# Designing a nanobody against a bacterial phage tail protein

Target, a phage tail protein from bacteria: MYAIVKDGAITATGNIKQLFPNTSFAGGTANTDFKTAEGVMDIVQGEQKDRQYYFVTESDIALVDGVPTQQYTNTAKRLNDEDAKDKDGNQLYVQVWDADKEEMVDSSEKLVNQGLKTPMTAQVKDTANKLLASTDWMVIRKYERDVAIPSATATYRAAVITECARLETAITNASDVDALAEVMQGQNWPKED

Starting nanobody, numbered sequentially along the chain: QVQLQESGGGLVQAGGSLRLSCAASGTSLKIYIVGWYRQAPGKERELVAGITRIGITRYADSVKSRFTISRDNAKNTVYLQMNSLKPEDTAVYYCAAIDVWKVEIAYWGQGTQVTVSS

Predicted complex (target, then binder):
Amino acid sequence: MYAIVKDGAITATGNIKQLFPNTSFAGGTANTDFKTAEGVMDIVQGEQKDRQYYFVTESDIALVDGVPTQQYTNTAKRLNDEDAKDKDGNQLYVQVWDADKEEMVDSSEKLVNQGLKTPMTAQVKDTANKLLASTDWMVIRKYERDVAIPSATATYRAAVITECARLETAITNASDVDALAEVMQGQNWPKED
Amino acid sequence: QVQLQESGGGLVQAGGSLRLSCAASGTSLKIYIVGWYRQAPGKERELVAGITRIGITRYADSVKSRFTISRDNAKNTVYLQMNSLKPEDTAVYYCAAIDVWKVEIAYWGQGTQVTVSS
């Protein structure tokens, strides 16, 4: 993908065939001398934020320090749950089947547009539960035979529970998507020996 | 309000079979270890079978190979299949939901009587 740059402005963009439809190139590409003479420059990519946390949309191709750059609009995703409303601003509700009317009707439960914090809190809890699950049989053995959970395992389980609580608090306290991303990247689950 | 409801108890001849059910309401059993306990008159309550959230099972030596614990999370129910019953299996059978985070019994069922005649 190329841009033609003349007099400090982008005049055209496209692949080499689109830009020079009447020119034949050995090996299918323009050489450096041709590119210099015609003002042909590669289009570099501008900043694209993490799509887990941002909506990333292509915007203009513009010169940035003289270099044609594909720019992007990075819009932060919603942190917190938000009441869902229709185009007229009316509150939407969870739909339930009404057997008497034979139709879907509004329940008393508000429909919610989910923010990032809700599923990320659920993910942290799910991780903790999976880490505990492999040693849960020792809890059964404790009640079956009065055999204490080995101290190393009990310490490990306590550390899992502590990290889960730390992460839940940090997710709750994150003030923007960048803070939330740091919390999720900074998970420090204990290792079982 | 959480309730564990046992069913399937009764009178059976030695060598017979029974299937106990523990149905939960007000909570999801999938988040608990579930145990079947029994208590014969004059004896302490003992765990006879347990099942983890991922399906790992343990059994008391006295019932091993004769009893099978299973869970059906879609029905919010845990079962105890009791085969080759003996008079010493006579007891009140209870289900219990065990909280894995606190390592404590969160809920008990009301119990169902199993009587095995010779």
């Amino acid at each position: 993908m190329y841009a033609i740059v003349k007099d400090g402005a982008i005049t055209a963009t496209g692949n080499i065939k689109q830009l020079f439809p009447n020119t034949s190139f050995a090996g299918g590409t323009a050489n450096t001398d041709f590119k210099t003479a015609e003002g042909v420059m590669d289009i570099v990519q501008g900043e694209q934020k993490d799509r887990q946390y941002y909506f990333v949309t292509e915007s203009d191709i513009a010169l940035v320090d003289g270099v044609p750059t594909q720019q992007y609009t990075n819009t932060a995703k919603r942190l917190n749950d938000e009441d869902a409303k229709d185009k007229d601003g009316n509150q939407l509700y969870v739909q339930v089947w009404d057997a008497d009317k034979e139709e879907m009707v509004d329940s008393s439960e508000k429909l919610v547009n989910q923010g990032l914090k809700t599923p990320m809190t659920a993910q942290v809890k799910d991780t903790a539960n999976k880490l505990l699950a492999s040693t849960d049989w020792m809890v059964i053995r404790k009640y079956e035979r009065d055999v204490a959970i080995p101290s190393a395992t009990a310490t490990y389980r306590a550390a899992v529970i502590t990290e889960c609580a730390r992460l839940e608090t940090a997710i709750t306290n994150a003030s923007d998507v960048d803070a939330l991303a740091e919390v999720m990247q900074g998970q420090n689950w204990p290792k079982e020996d | 309000q959480v309730q564990l409801q046992e069913s399937g108890g009764g009178l059976v001849q030695a060598g017979g079979s029974l299937r106990l059910s523990c149905a939960a309401s007000g909570t999801s059993l999938k988040i608990y270890i579930v145990g079947w306990y029994r208590q014969a008159p004059g004896k302490e309550r003992e765990l006879v079978a347990g099942i983890t959230r991922i399906g790992i099972t343990r059994y008391a030596d006295s019932v091993k190979s004769r009893f099978t614990i299973s869970r059906d999370n879609a029905k919010n129910t845990v079962y105890l299949q009791m085969n080759s019953l003996k008079p010493e299996d006579t007891a009140v059978y209870y289900c219990a939901a065990i909280d894995v985070w606190k390592v404590e019994i969160a809920y008990w069922g009301q119990g169902t009587q199993v009587t095995v005649s010779s």

All structures and outcomes described here are computed predictions rather than experimental measurements.

Trial 1. Changing R to E at position 58, in CDR2, is expected to hurt binding. In the starting design, our first reference, R58 lies against the target's W137, I140 and R141 and forms a salt bridge with E144, though it also sits near the like-charged R145. Glutamate keeps only the I140 contact. Losing the arginine's reach and salt bridge probably outweighs any relief from R145, and R58 stays.

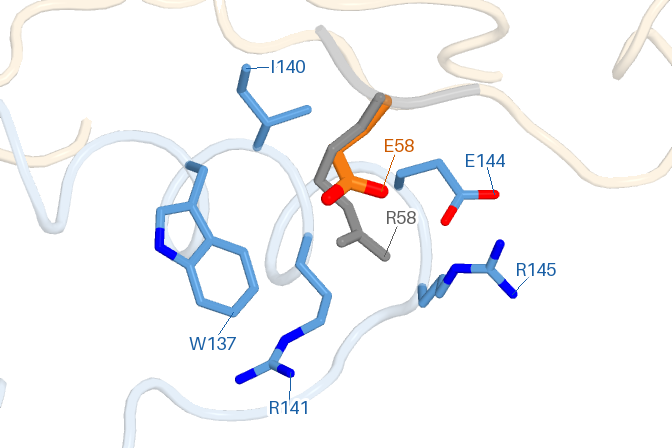
R to E at position 58 near target W137, I140, R141, E144 and R145, with the old side chain gray, the new one orange and target residues blue. Only one of the repeated predictions is pictured each time, with dashes for its possible hydrogen bonds; the discussion ignores those that don't recur across predictions.

Trial 2. With T to G at position 52, predicted affinity is essentially unchanged. This CDR2 threonine rests on target D136, W137 and I140, whereas glycine only grazes D136 and I140. Nearby adjustments may compensate: the binder's R53 gains contact with A133 and a backbone hydrogen bond to D136. In CDR3, V100 leaves target D136 and V103 trades V139 for K142. The reference keeps its threonine.

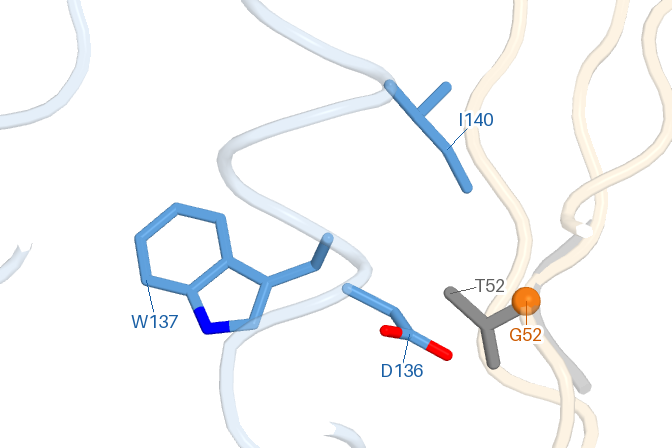
T to G at position 52, with target D136, W137 and I140.

Trial 3. Together, R to M at position 53, I to P at 56 and V to M at 103 are predicted to diminish binding severely. The variant cannot be placed reliably on the target. Methionine cannot reproduce the hydrogen bonds from R53 to target N129 or its salt bridge with D136. Proline may also distort CDR2, and position 103 must fit a longer side chain beside target V139, so the cause remains open.

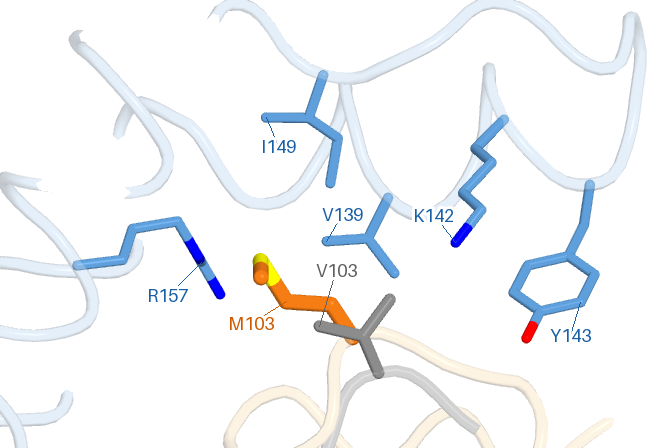
V to M at position 103, with target V139, K142, Y143, I149 and R157.

Trial 4. The combination of R to A at position 53, R to N at 58 and I to L at 105 comes out far behind in the prediction, again without a dependable pose. It removes the binder's salt bridges to target D136 and E144 and reshapes a side chain resting on Y143. The lost charge pairs are plausible culprits, but the substitutions cannot be judged separately.

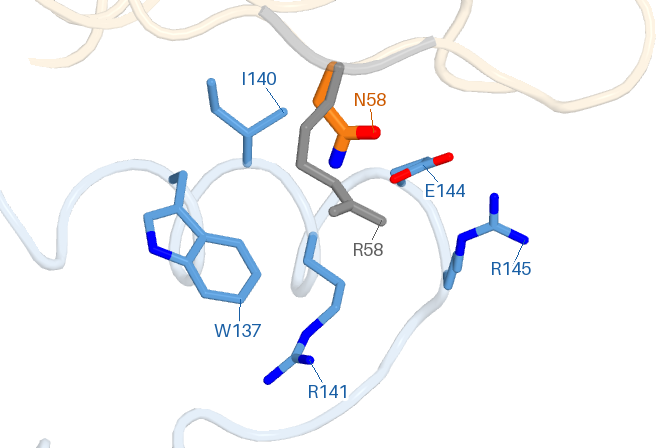
R to N at position 58, laid onto the earlier design's pose, with target W137, I140, R141, E144 and R145.

Trial 5. Predicted affinity increases with V to I at position 103. Both CDR3 residues touch target V139 and make a backbone hydrogen bond to Y143, while elsewhere the binder's R58 loses contact with W137. These contacts do not explain the gain, although isoleucine may fill the space a little more fully while retaining valine's beta branch. This design becomes the reference.

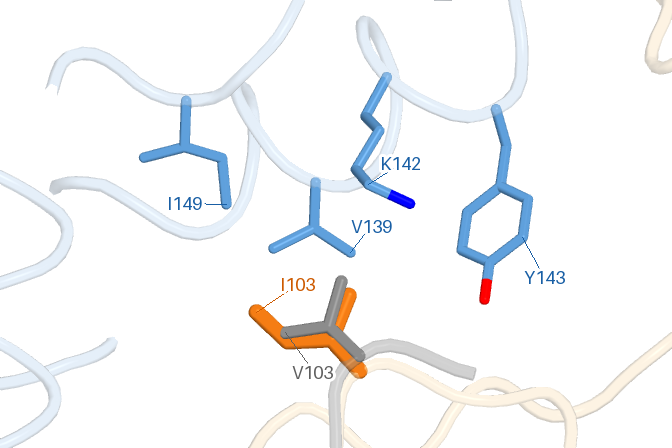
V to I at position 103, with target V139, K142, Y143 and I149.

Trial 6. Substituting I to Y at position 33, T to N at 52 and I to Y at 54 is expected to hurt badly. No convincing complex emerges. In the reference, these residues sit along one target helix: I33 of CDR1 on D136, V139 and I140, T52 beside it, and I54 on A133. All three replacements are larger, suggesting crowding, though none is tested alone here.

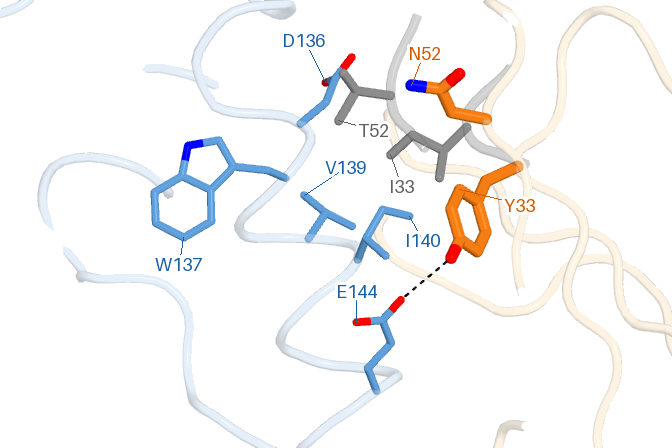
I to Y at position 33 and T to N at 52, with target D136, W137, V139, I140 and E144.

Trial 7. The modelled interface deteriorates sharply with R to Y at position 58. Tyrosine touches target I140 and E144 and hydrogen-bonds to the latter, and the binder's E104 gains a backbone hydrogen bond to Y143. However, the salt bridge and the R141 contact are gone. A neutral hydrogen bond appears to be a poor replacement for the charge pair.

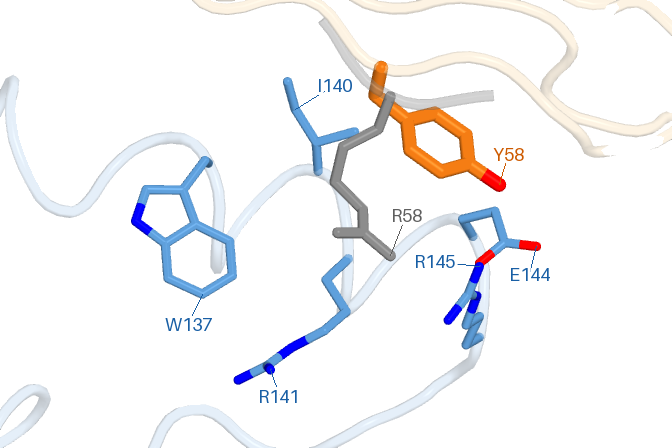
R to Y at position 58, with target W137, I140, R141, E144 and R145.

Trial 8. Changing G to N at position 50, Y to F at 59 and I to L at 103 lowers predicted affinity greatly. The binding pose becomes uncertain. The binder's G50 just brushes target I140, and there may be little room for a side chain there. Y59 only skims target E144 and R145, while leucine moves the branch point of the residue facing V139. Their individual effects are unresolved.

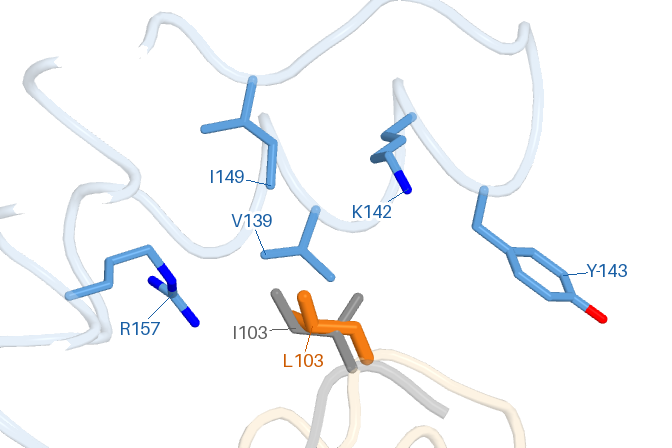
I to L at position 103, with target V139, K142, Y143, I149 and R157.

Trial 9. A variant with R to H at position 58, Y to V at 59 and E to N at 104 falls far behind in the prediction. Like tyrosine, histidine meets target I140 and hydrogen-bonds to E144 without the salt bridge. V59 has no stable target contact, and position 104 remains marginal to Y143. The binder's I56 and W101 also lose packing against W137 and N129, respectively. This fits a need for R58 without isolating it.

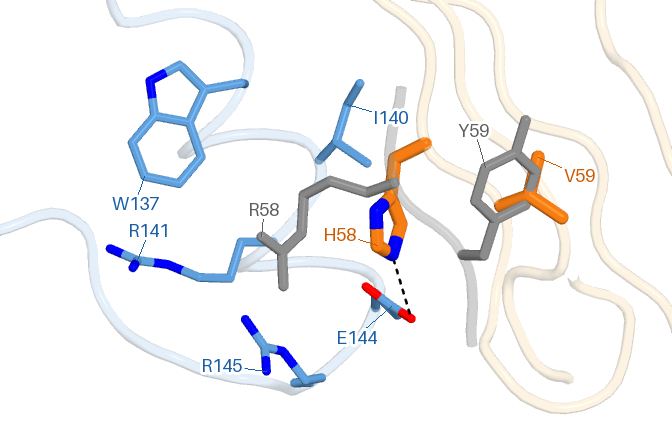
R to H at position 58 and Y to V at 59, with target W137, I140, R141, E144 and R145.

Trial 10. On its own, I to W at position 98 is predicted to diminish binding drastically. The CDR3 isoleucine leans on target Y143, but with tryptophan the nanobody has no trustworthy placement. Although two aromatic rings can stack well, the indole is probably the wrong size and shape for this space.

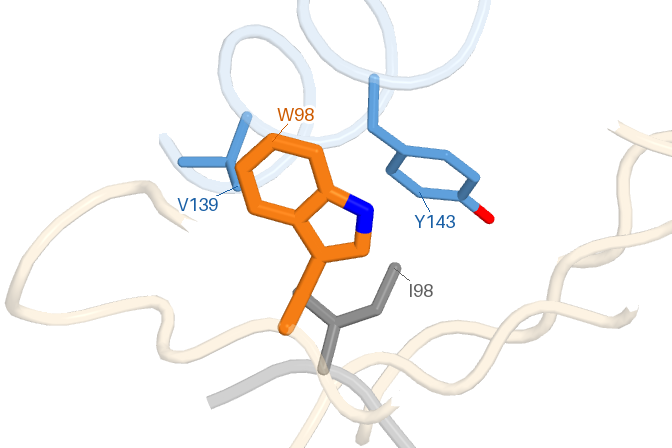
I to W at position 98, with target V139 and Y143.

Trial 11. Predicted affinity decreases steeply with W to F at position 101, I to L at 103 and I to V at 105. No clear binding mode remains. The binder's W101 nestles among target A128, N129, L132, I161 and C164 and hydrogen-bonds to N129. Phenylalanine is smaller and lacks the ring NH, which could weaken this anchor, but the altered packing against V139 and Y143 may also contribute.

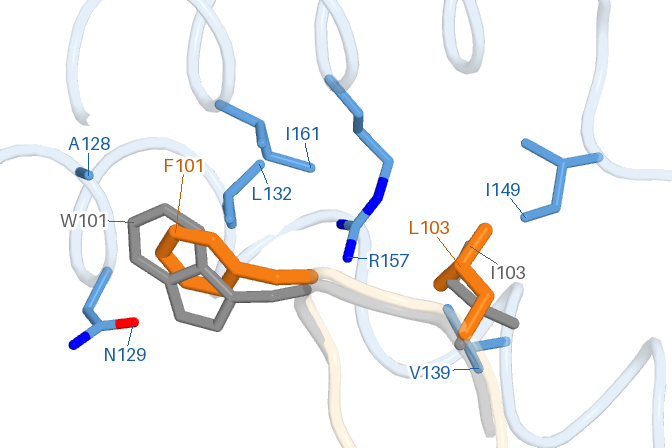
W to F at position 101 and I to L at 103, with target A128, N129, L132, V139, I149, R157 and I161.

Trial 12. The single substitution I to F at position 33 is expected to hurt greatly. Isoleucine fits against target D136, V139 and I140, whereas phenylalanine yields no reliable pose. As with the tyrosine in trial 6, a rigid ring probably cannot fit against the helix, even though this one is fully hydrophobic.

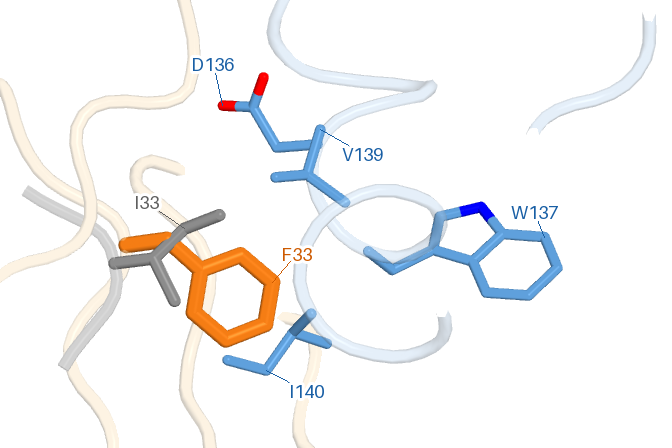
I to F at position 33, with target D136, W137, V139 and I140.

Trial 13. With I to M at position 98, the design comes out behind in the prediction. Both residues contact target Y143, so the contacts alone offer no explanation. Taken with the tryptophan result, this suggests that a compact, branched side chain suits the site better than a flexible or bulky one.

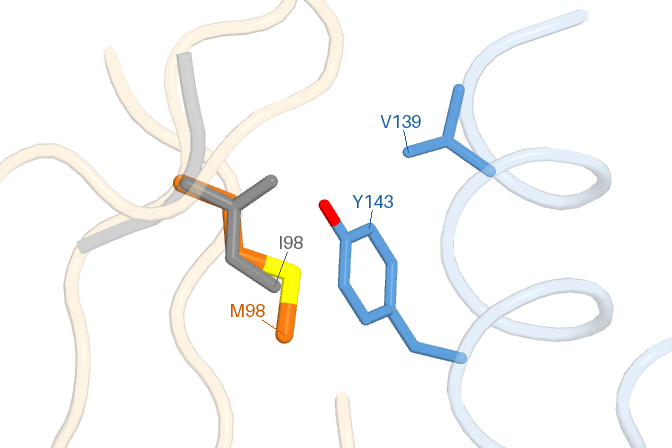
I to M at position 98, with target V139 and Y143.

Trial 14. The modelled interface improves with I to Q at position 56, Y to F at 59 and E to R at 104. Glutamine preserves the contact with target W137 and adds a hydrogen bond to the backbone of S134. The binder's F59 still only skims E144 and R145, and R104 only skims Y143. The new hydrogen bond is an attractive explanation, but the substitutions are not separated. All three enter the reference.

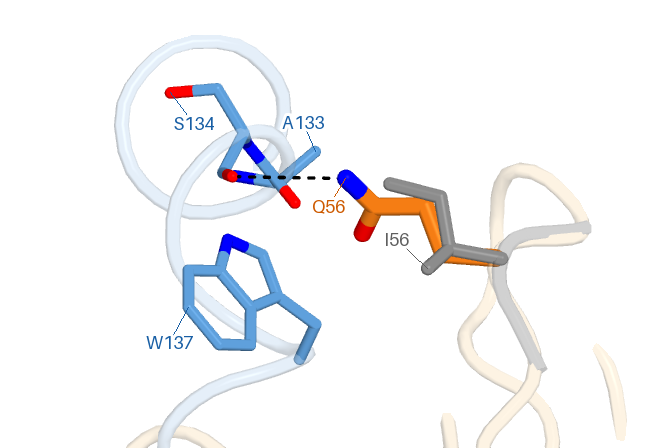
I to Q at position 56, with target A133, S134 and W137.

Trial 15. Making K to R at position 30, Q to I at 56 and R to E at 104 decreases predicted affinity. Position 30 has no lasting target contact either way, and 104 stays peripheral. I56 loses the hydrogen bond to target S134 and only grazes W137 and I140, although the binder's R58 regains W137. Since F59 is still present, this points toward Q56, R104 or both as useful, with the effect of R30 unknown.

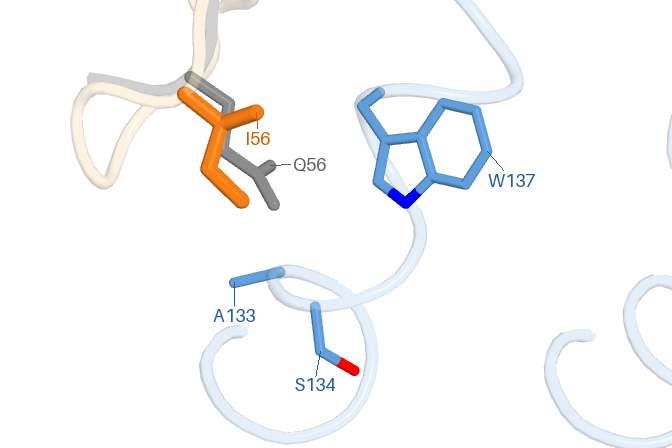
Q to I at position 56, with target A133, S134 and W137.

Trial 16. Combining R to M at position 58, W to T at 101 and I to M at 103 is predicted to diminish binding severely. The complex has no well-defined pose. The binder gives up its charge partner for target E144 and the large ring beside L132 and I161, and changes shape at V139. Any of these could be responsible.

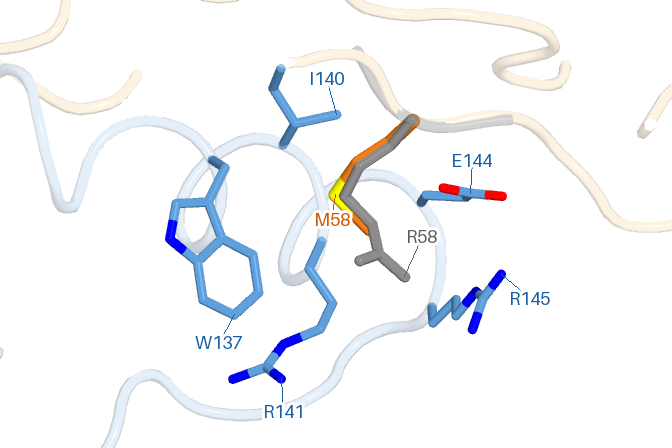
R to M at position 58, with target W137, I140, R141, E144 and R145.

Trial 17. The variant with T to M at position 52 comes out far behind in the prediction. Methionine still touches target D136, W137 and I140, but the binder's I54, Q56 and R58 lose packing against A133, W137 and R141, respectively. New contacts from binder L47 to I140 and from I103 to I149 do not make up for this. Since glycine is tolerated, the longer side chain probably pushes CDR2 away from the helix.

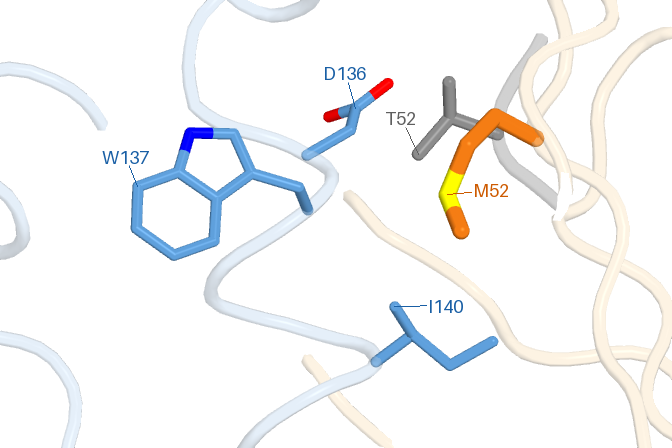
T to M at position 52, with target D136, W137 and I140.

Trial 18. Applied to the current reference, R to E at position 58 is expected to hurt badly. Glutamate keeps target I140, loses R141 and replaces the salt bridge with a like-charge approach to E144. The binder's A60 gains a backbone hydrogen bond to E144, evidently too little to compensate. As in trial 1, pairing with E144 seems to matter more than the nearby R145.

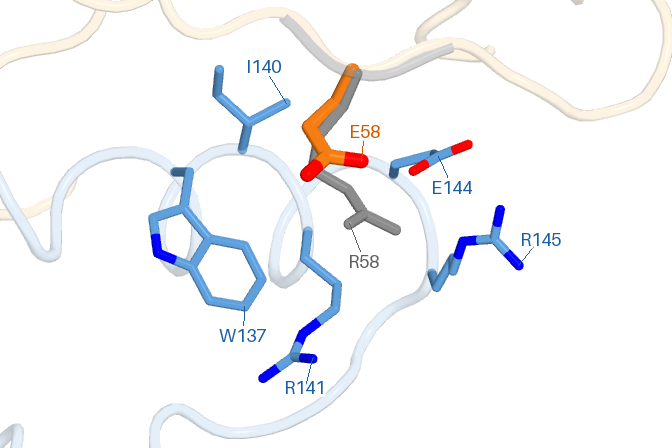
R to E at position 58, with target W137, I140, R141, E144 and R145.

The best design is the reference from trial 14, carrying I to Q at position 56, Y to F at 59, V to I at 103 and E to R at 104. It comes out far ahead of the start in the prediction, though its modelled interface is only moderately confident.

Final sequence: QVQLQESGGGLVQAGGSLRLSCAASGTSLKIYIVGWYRQAPGKERELVAGITRIGQTRFADSVKSRFTISRDNAKNTVYLQMNSLKPEDTAVYYCAAIDVWKIRIAYWGQGTQVTVSS

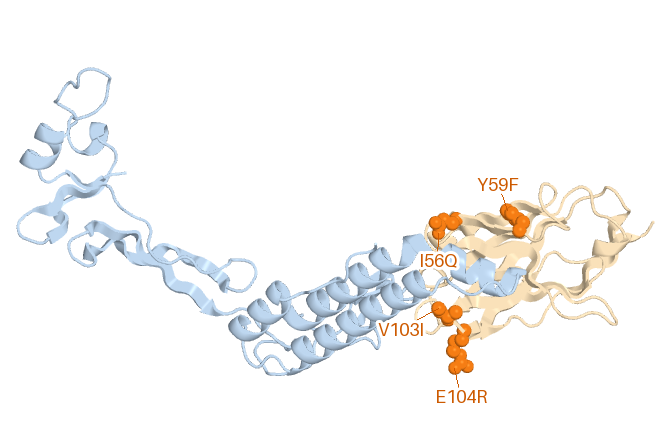
The whole final complex, with the target pale blue, the binder pale orange and side chains that differ from the start as orange spheres.

Against this largely helical site, the predictions favor compact hydrophobic side chains at the centre: binder I33 against target V139 and I140, I98 against Y143, and I103 against V139. Around them, they favor R58 paired with target E144, and Q56 reaching the S134 backbone, although Q56 helps only as part of a combination. Binder W101 near L132 and I161, R53 at N129 and D136, and I105 at Y143 look worth keeping, but are only ever changed alongside other residues. The framework contacts, L47 with target Y143 and D61 with R145, are untested. The predictions argue for keeping position 52 small and for avoiding aromatic rings at 33 and 98, methionine at 98, and neutral or acidic replacements at 58.